# Side-chain replacements in a minibinder against a diamine N-acetyltransferase

The target is a diamine N-acetyltransferase from Eubacteriales.

Target sequence: MNIYFKKVTSENYKKVILLSVEESQRNFIESNEVSLEESKTGDHWRPVAIYNDNDIIGFAMYGYFHCEKRVWLDRLMIDKNHQGKGYGKIVLKLLINHIISEYKCDEIYLSILKDNVNAQRLYEEFNFRFNGELDISGEFIMVLKI

Starting binder sequence: MTPEELAEKLEKFRAIFRLILAASDNPENRERMIELYEEQVEALKEIEDKDEFYRLQRAFIRELWREAQ

Co-folded model of the target and the binder:
């Protein structure tokens, strides 16, 4: 098992957009094709494919917002055929380190729907805590202080 | 943002909307999605700060995606 991240390019794009979440998760996260189209709206976005050895097992998207001076983790998904194998915790740990290495940041932000309880538990396990803010769509903001 | 930068960002947002609309399996949602998108565009036109635009756009994409389900 060798988990790592690669930039999404024309060479891996088609494989990335074929990944999908379980039906129960669809309301919490957009398709990777939608997220990749969103990533083209600004050069601050960092869409990455998540690899295990030679296989693409997931997708993440993060970025730095200059006026806020905040790093956001906006997308994280593991393909449904790779879920339930313990990848979620391993990937999140490595992704946090990857983001810190890229930006030298001391905080990472994310937003979450209140009823996405499984994701909330995972993020709390990694020391994300609600900071009392809501985003403009009413999602709860969690922050990891490094 | 300049007016030209705003127009470019709105065109990219329109491309995202078209993608979500095409992915919808429910034709009864199309009218509601179009109405929602039109309201979202009017709100995005009022945003001067680039980072605020991206955050609002993210929220709006999520709303459109949920409506398409």
């Amino acid at each position: 098992m060798n988990i790592y991240f690669k930039k999404v390019t024309s060479e891996n794009y088609k494989k990335v957009i074929l990944l999908s979440v379980e039906e129960s998760q669809r309301n919490f996260i957009e398709s990777n094709e939608v997220s990749l189209e969103e990533s083209k709206t600004g050069d601050h976005w960092r869409p990455v494919a998540i690899y295990n050895d030679n296989d693409i097992i997931g997708f993440a998207m993060y970025g730095y917002f200059h006026c806020e001076k905040r790093v956001w983790l906006d997308r994280l998904m593991i393909d449904k055929n790779h879920q339930g194998k313990g990848y979620g915790k391993i990937v999140l740990k490595l992704l946090i380190n990857h983001i810190i290495s890229e930006y030298k940041c001391d905080e990472i932000y994310l937003s979450i729907l209140k009823d996405n309880v499984n994701a909330q538990r995972l993020y709390e396990e990694f020391n994300f805590r609600f900071n009392g803010e809501l985003d403009i769509s009413g999602e709860f903001i969690m922050v990891l202080k490094i | 943002m300049t007016p030209e930068e705003l127009a470019e960002k709105l065109e990219k947002f329109r491309a995202i909307f078209r993608l979500i609309l095409a992915a919808s399996d429910n034709p009864e949602n199309r009218e509601r999605m179009i109405e929602l998108y039109e309201e979202q565009v009017e709100a995005l036109k009022e945003i001067e700060d680039k980072d605020e635009f991206y955050r609002l756009q993210r929220a709006f994409i999520r709303e459109l995606w949920r409506e398409a389900q």

All structures and effects on binding described here are computed predictions rather than measurements.

## p.Arg55Pro

With p.Arg55Pro, predicted affinity falls sharply. The binder's Arg55, in helix 3, lies against target Phe65 and Trp72 and forms a salt bridge with Glu68. Proline cannot form that bridge and can strain a helix, but the variant has no reliable modelled pose, so the cause is uncertain. The starting design stays.

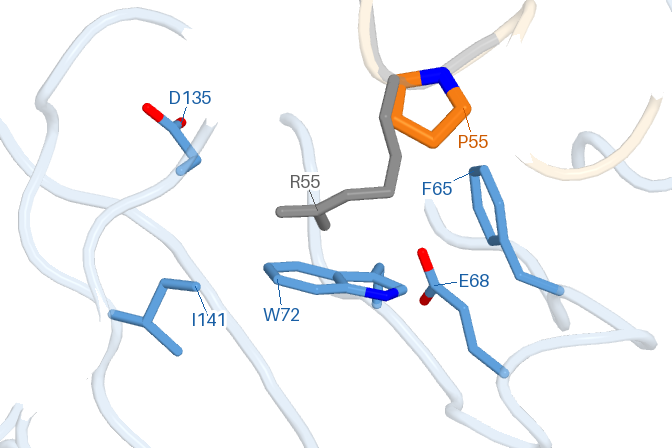
p.Arg55Pro overlaid on the earlier pose near target Phe65, Glu68 and Trp72, with the old side chain gray, the new one orange and target residues blue. In every panel, a dashed line is a polar contact in that particular model; the text follows the consensus of the predictions, so the two can differ.

## p.Arg66Lys

The p.Arg66Lys variant comes out far behind the starting design in the prediction. Late in helix 3, binder Arg66 touches target Leu113 and pairs with Glu139. Lysine keeps the charge but lacks arginine's broad, flat guanidinium group. That shape may matter, although the model cannot place this variant with confidence.

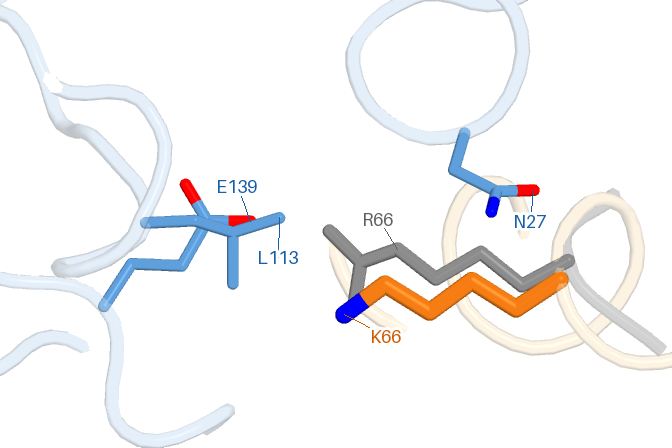
p.Arg66Lys overlaid on the earlier pose near target Leu113 and Glu139.

## p.Leu56Val

Predicted affinity barely moves with p.Leu56Val. Both hydrophobic side chains reach from helix 3 to target Ile136, so the smaller one apparently suffices. Binder Gln57 stops resting against target Thr41, at no evident net cost. Leucine is retained.

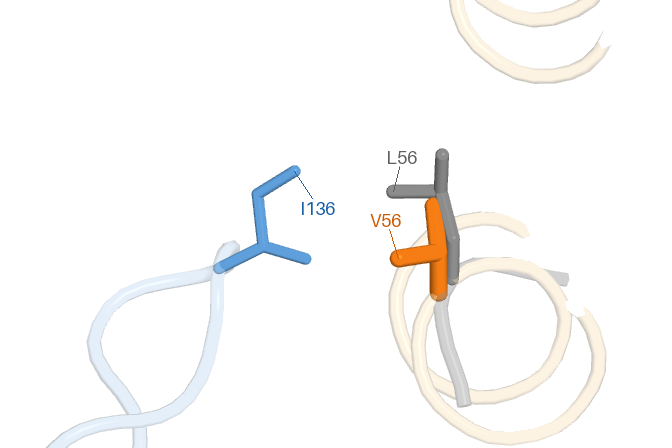
p.Leu56Val beside target Ile136.

## p.Ala23Ser

By the model, p.Ala23Ser makes the design more likely to bind. Neither residue at this helix 1 position touches the target consistently. Elsewhere, binder Lys9 gains a hydrogen bond to the backbone of target Thr41, while binder Tyr54 loses its hold on Thr41 and Arg55 its salt bridge with target Glu68. These mixed shifts do not explain the gain. The variant becomes the best design so far.

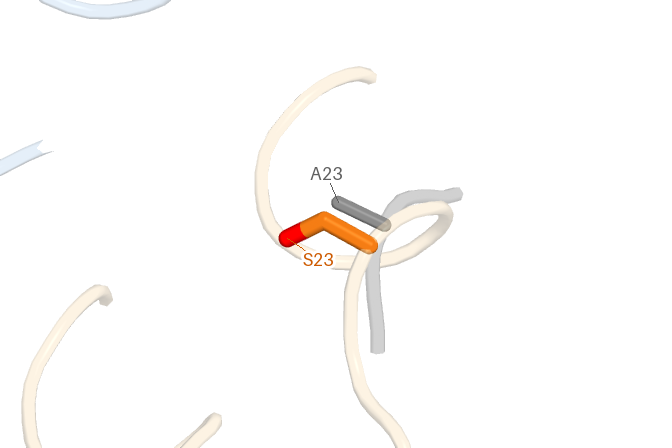
p.Ala23Ser, with no target residue near enough to draw.

## p.Tyr54Asn

The replacement p.Tyr54Asn brings a large drop in predicted affinity relative to the Ser23 design. Binder Tyr54, early in helix 3, covers target Gly42, His44 and Phe65, whereas asparagine reaches only His44. Binder Arg55 also trades a salt bridge with target Asp74 for one with Glu68. A small polar amide is probably a poor cover for this partly aromatic patch, and tyrosine stays.

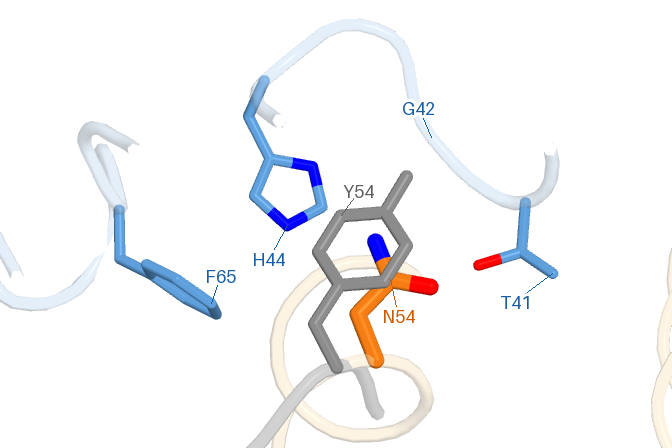
p.Tyr54Asn near target Thr41, Gly42, His44 and Phe65.

## p.Lys12His

In the prediction, p.Lys12His comes out behind the best design so far. From helix 1, binder Lys12 touches target Thr41 and donates a hydrogen bond to the backbone of Lys40. Histidine touches both residues but makes no such bond, plausibly because its ring lacks lysine's reach and flexibility. Lysine is kept.

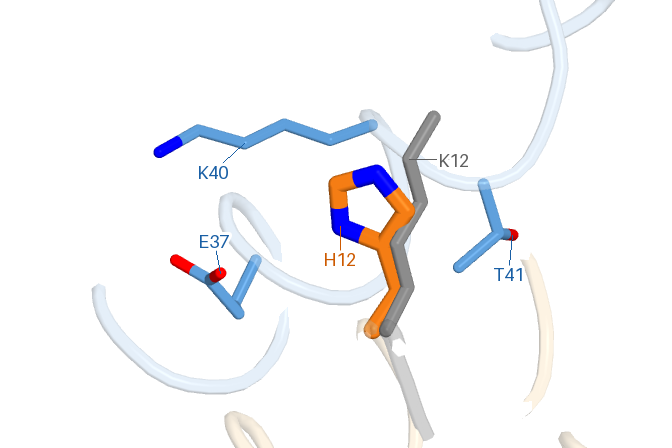
p.Lys12His near target Glu37, Lys40 and Thr41.

## p.Ala15Arg

With p.Ala15Arg, the model finds binding much less likely. Neither side chain makes a lasting target contact from this site in helix 1. In helix 3, binder Ile61 loses contact with target Glu30, and Trp65 with Ile29. The effect may be indirect, but the contacts offer no clear mechanism. Alanine remains.

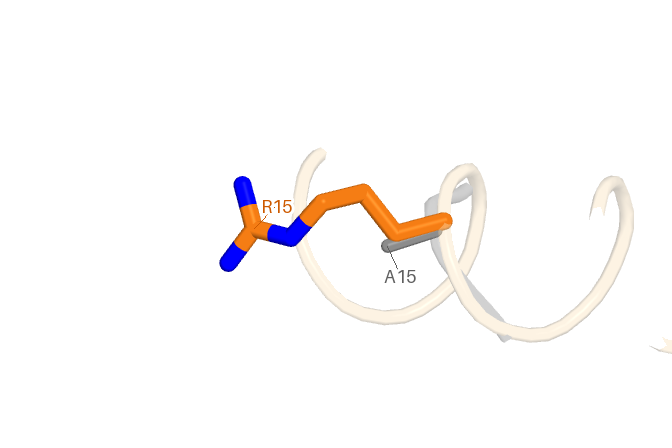
p.Ala15Arg, with no target residue within drawing range.

## p.Glu63Leu

Predicted affinity rises with p.Glu63Leu. Binder Glu63, in helix 3, has no persistent partner on the target, but leucine settles against Ser137. Binder Ala59 shifts from target Ser137 to Ile136, and binder Tyr54 regains its contact and hydrogen bond with target Thr41.

Leucine may help by adding nonpolar surface and by removing a negative charge near the target loop that carries Asp135 and Glu139. It joins Ser23 in the best design so far.

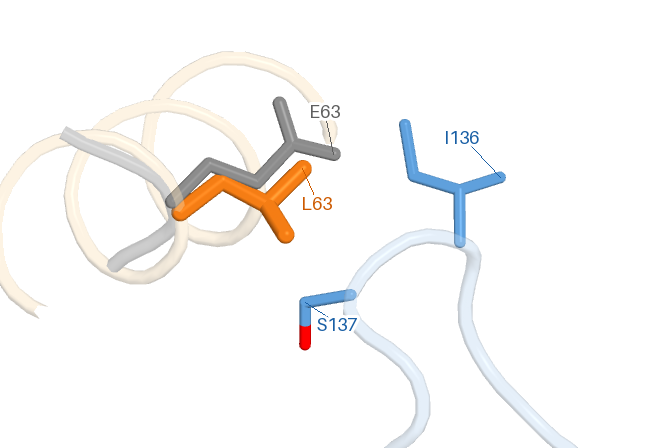
p.Glu63Leu beside target Ile136 and Ser137.

## p.Arg55Tyr

The p.Arg55Tyr variant comes out ahead of the Ser23 and Leu63 design in the prediction. Here binder Arg55 lies against target Phe65 and Trp72 and pairs with Asp74. Tyrosine gives up the salt bridge, keeps both aromatic neighbours, and touches and hydrogen-bonds to Glu68. A ring with a polar tip seems well suited to aromatic residues bordered by a carboxylate. Tyr55 is carried forward.

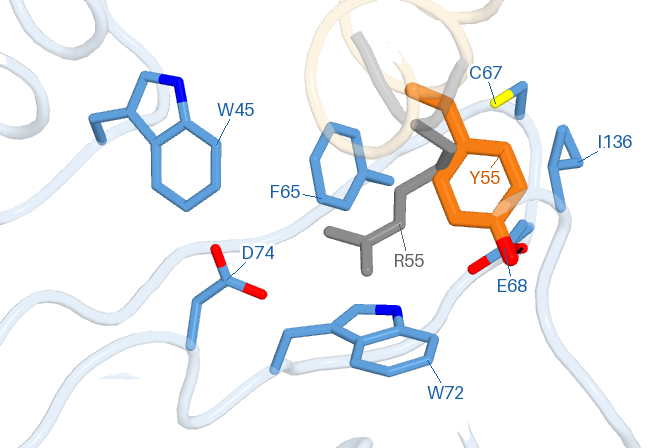
p.Arg55Tyr among target Phe65, Glu68, Trp72 and Asp74.

## p.Tyr55Pro

Against the new best design, p.Tyr55Pro leaves predicted affinity about level. Proline touches target Phe65 and Cys67, giving up tyrosine's contacts with Glu68 and Trp72. Those contacts therefore appear dispensable here.

Proline at this position was very costly in the starting design, which lacked Ser23 and Leu63. Its effect seems to depend on the surrounding sequence, so helix strain alone is an inadequate explanation. Tyr55 stays.

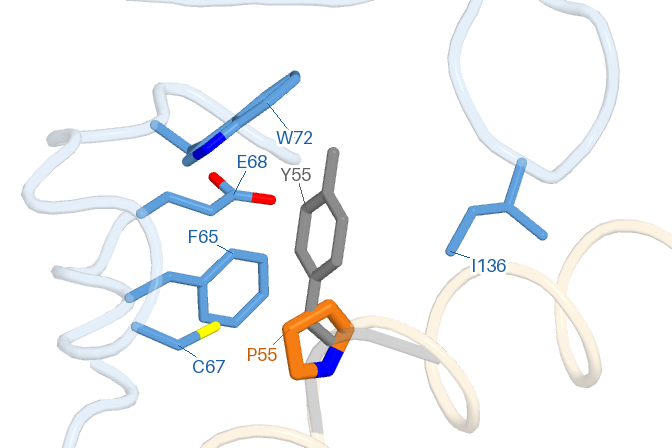
p.Tyr55Pro near target Phe65, Cys67, Glu68 and Trp72.

## p.Glu52Lys

The charge reversal p.Glu52Lys makes little difference to the prediction. Near the start of helix 3, either side chain touches target Cys67 without forming a salt bridge. This contact seems indifferent to charge, and glutamate is retained.

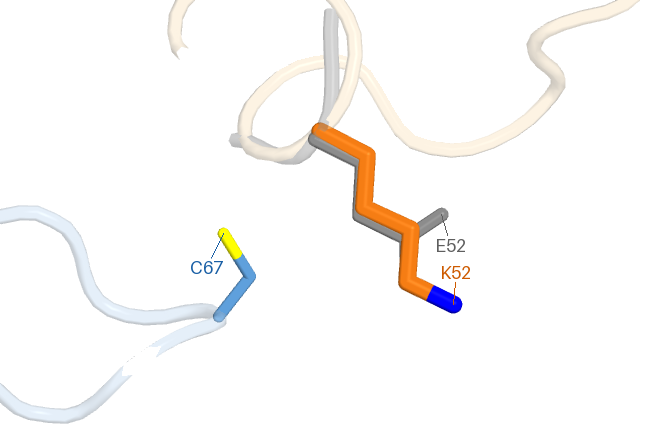
p.Glu52Lys beside target Cys67.

## p.Tyr54Val

With p.Tyr54Val, the design is about as likely to bind as before, by the model. Valine loses tyrosine's hydrogen bond to the backbone of target Thr41 and its contacts with Thr41 and Gly42. It keeps His44 and Phe65 and adds Trp45. New hydrogen bonds from binder Lys9 and Lys12 to the target backbone may compensate.

Valine is similar in size to asparagine, which suggests that the earlier penalty owed more to polarity than to lost bulk. The design keeps Tyr54.

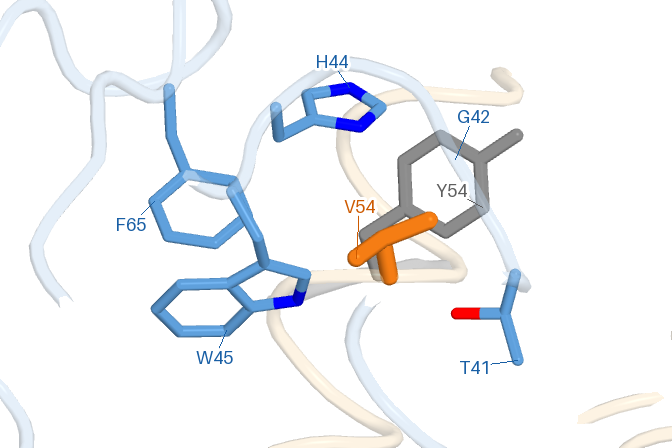
p.Tyr54Val near target Thr41, His44, Trp45 and Phe65.

## p.Arg58Tyr

Predicted affinity falls steeply with p.Arg58Tyr. From the middle of helix 3, binder Arg58 forms salt bridges with target Asp74 and Asp135, hydrogen-bonds to Ser111, and lies against Phe65 and Trp72. Tyrosine still touches Phe65 and Asp74 and hydrogen-bonds to Ser111 and Asp135, but it is neutral. This acidic site probably needs a positive charge, and arginine stays.

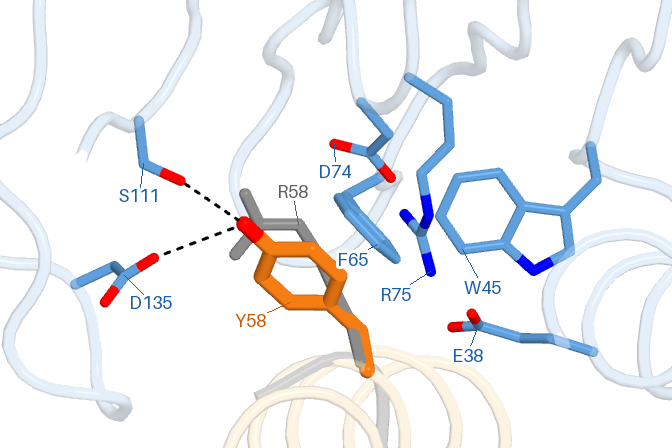
p.Arg58Tyr among target Phe65, Asp74, Ser111 and Asp135.

## p.Tyr54Leu

The p.Tyr54Leu variant roughly ties with the best design so far in the prediction. Leucine keeps the contacts with target Thr41, Gly42 and His44, but loses Phe65 and the hydrogen bond to Thr41. As with valine, a nonpolar side chain seems adequate without a ring. The replacement is not carried forward.

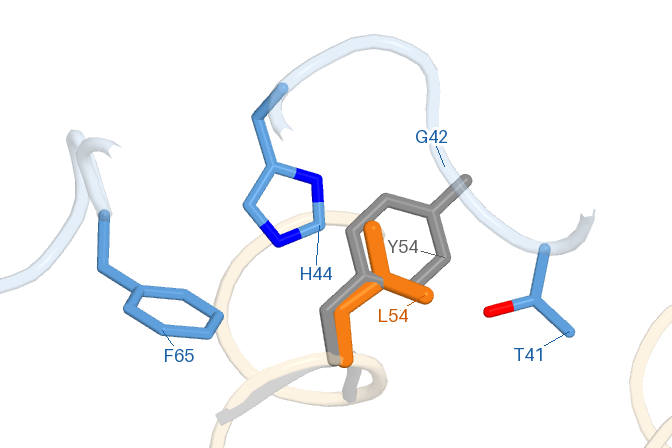
p.Tyr54Leu near target Thr41, Gly42, His44 and Phe65.

## p.Tyr54Phe

Predicted affinity holds steady with p.Tyr54Phe. Removing the hydroxyl removes the hydrogen bond to target Thr41. The ring also loses contact with Phe65 but still covers Thr41, Gly42 and His44. This is the most direct evidence that the hydroxyl contributes little. Tyr54 remains.

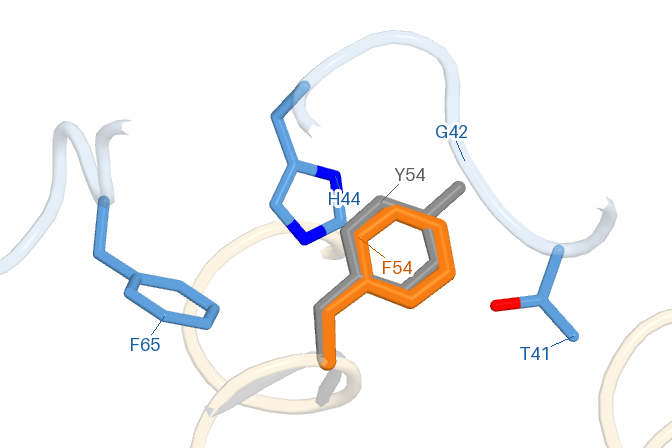
p.Tyr54Phe near target Thr41, Gly42, His44 and Phe65.

## p.Arg62Leu

The model puts p.Arg62Leu far behind the best design so far. One helical turn beyond Arg58, binder Arg62 forms salt bridges with target Glu30, Asp74 and Glu139 and hydrogen-bonds to Ser111 and the backbone of Asp74. Leucine touches Glu30 and Glu139, with a backbone hydrogen bond to Glu30, but cannot balance their charges. That loss probably outweighs any relief from removing a positive charge near target Arg75. Arginine is kept.

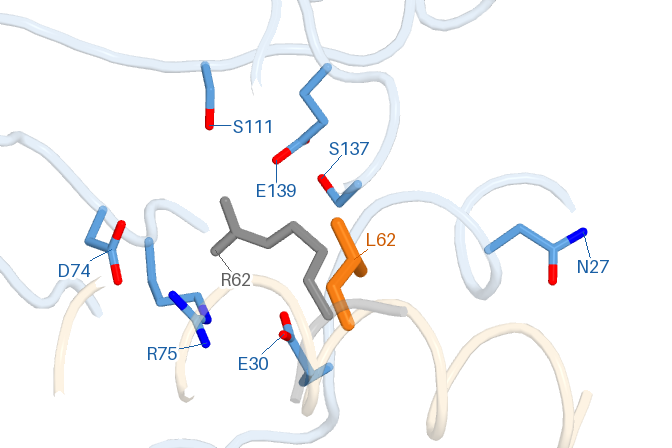
p.Arg62Leu among target Glu30, Asp74, Arg75, Ser111 and Glu139.

## The best design overall

The best design carries p.Ala23Ser + p.Arg55Tyr + p.Glu63Leu. It comes out far ahead of the start in the prediction, with a confidently modelled interface.

Final binder sequence: MTPEELAEKLEKFRAIFRLILASSDNPENRERMIELYEEQVEALKEIEDKDEFYYLQRAFIRLLWREAQ

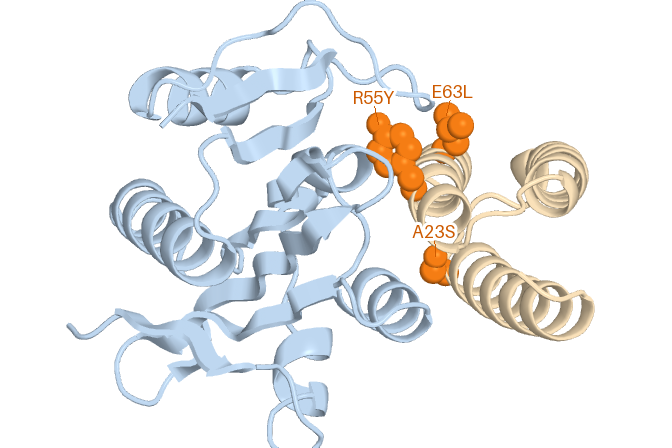
The whole final complex, with the target pale blue, the binder pale orange and the side chains changed from the start as orange spheres.

## What the target wants from a binder

The predictions favor a helix that presents arginines to the target's acidic residues. Binder Arg58 and Arg62 engage target Glu30, Asp74, Asp135 and Glu139, and the neutral replacement tried at each is very costly. Arginine is also preferred to lysine at binder position 66, beside target Leu113, though the reason is less certain.

Around this charged centre, the model favors largely nonpolar side chains. Binder position 54, by target His44, accepts tyrosine, phenylalanine, leucine or valine. Position 55 does better with tyrosine than arginine beside target Phe65 and Trp72, and position 63 with leucine than glutamate beside target Ser137. Positions 52 and 56 tolerate the replacements tried.

In helix 1, the predictions prefer Lys12 to histidine and, for unclear reasons, Ser23 to alanine. Binder Ile16, Leu19 and Ile20 rest on the target helix that bears Val34, and binder Trp65 contacts target Ile29 to Ser31 and Val34, but their importance is untested.

The predictions argue against removing the central positive charges, against asparagine at binder position 54, and against arginine at position 15. Proline at position 55 is risky, being tolerated in one sequence and heavily penalized in another.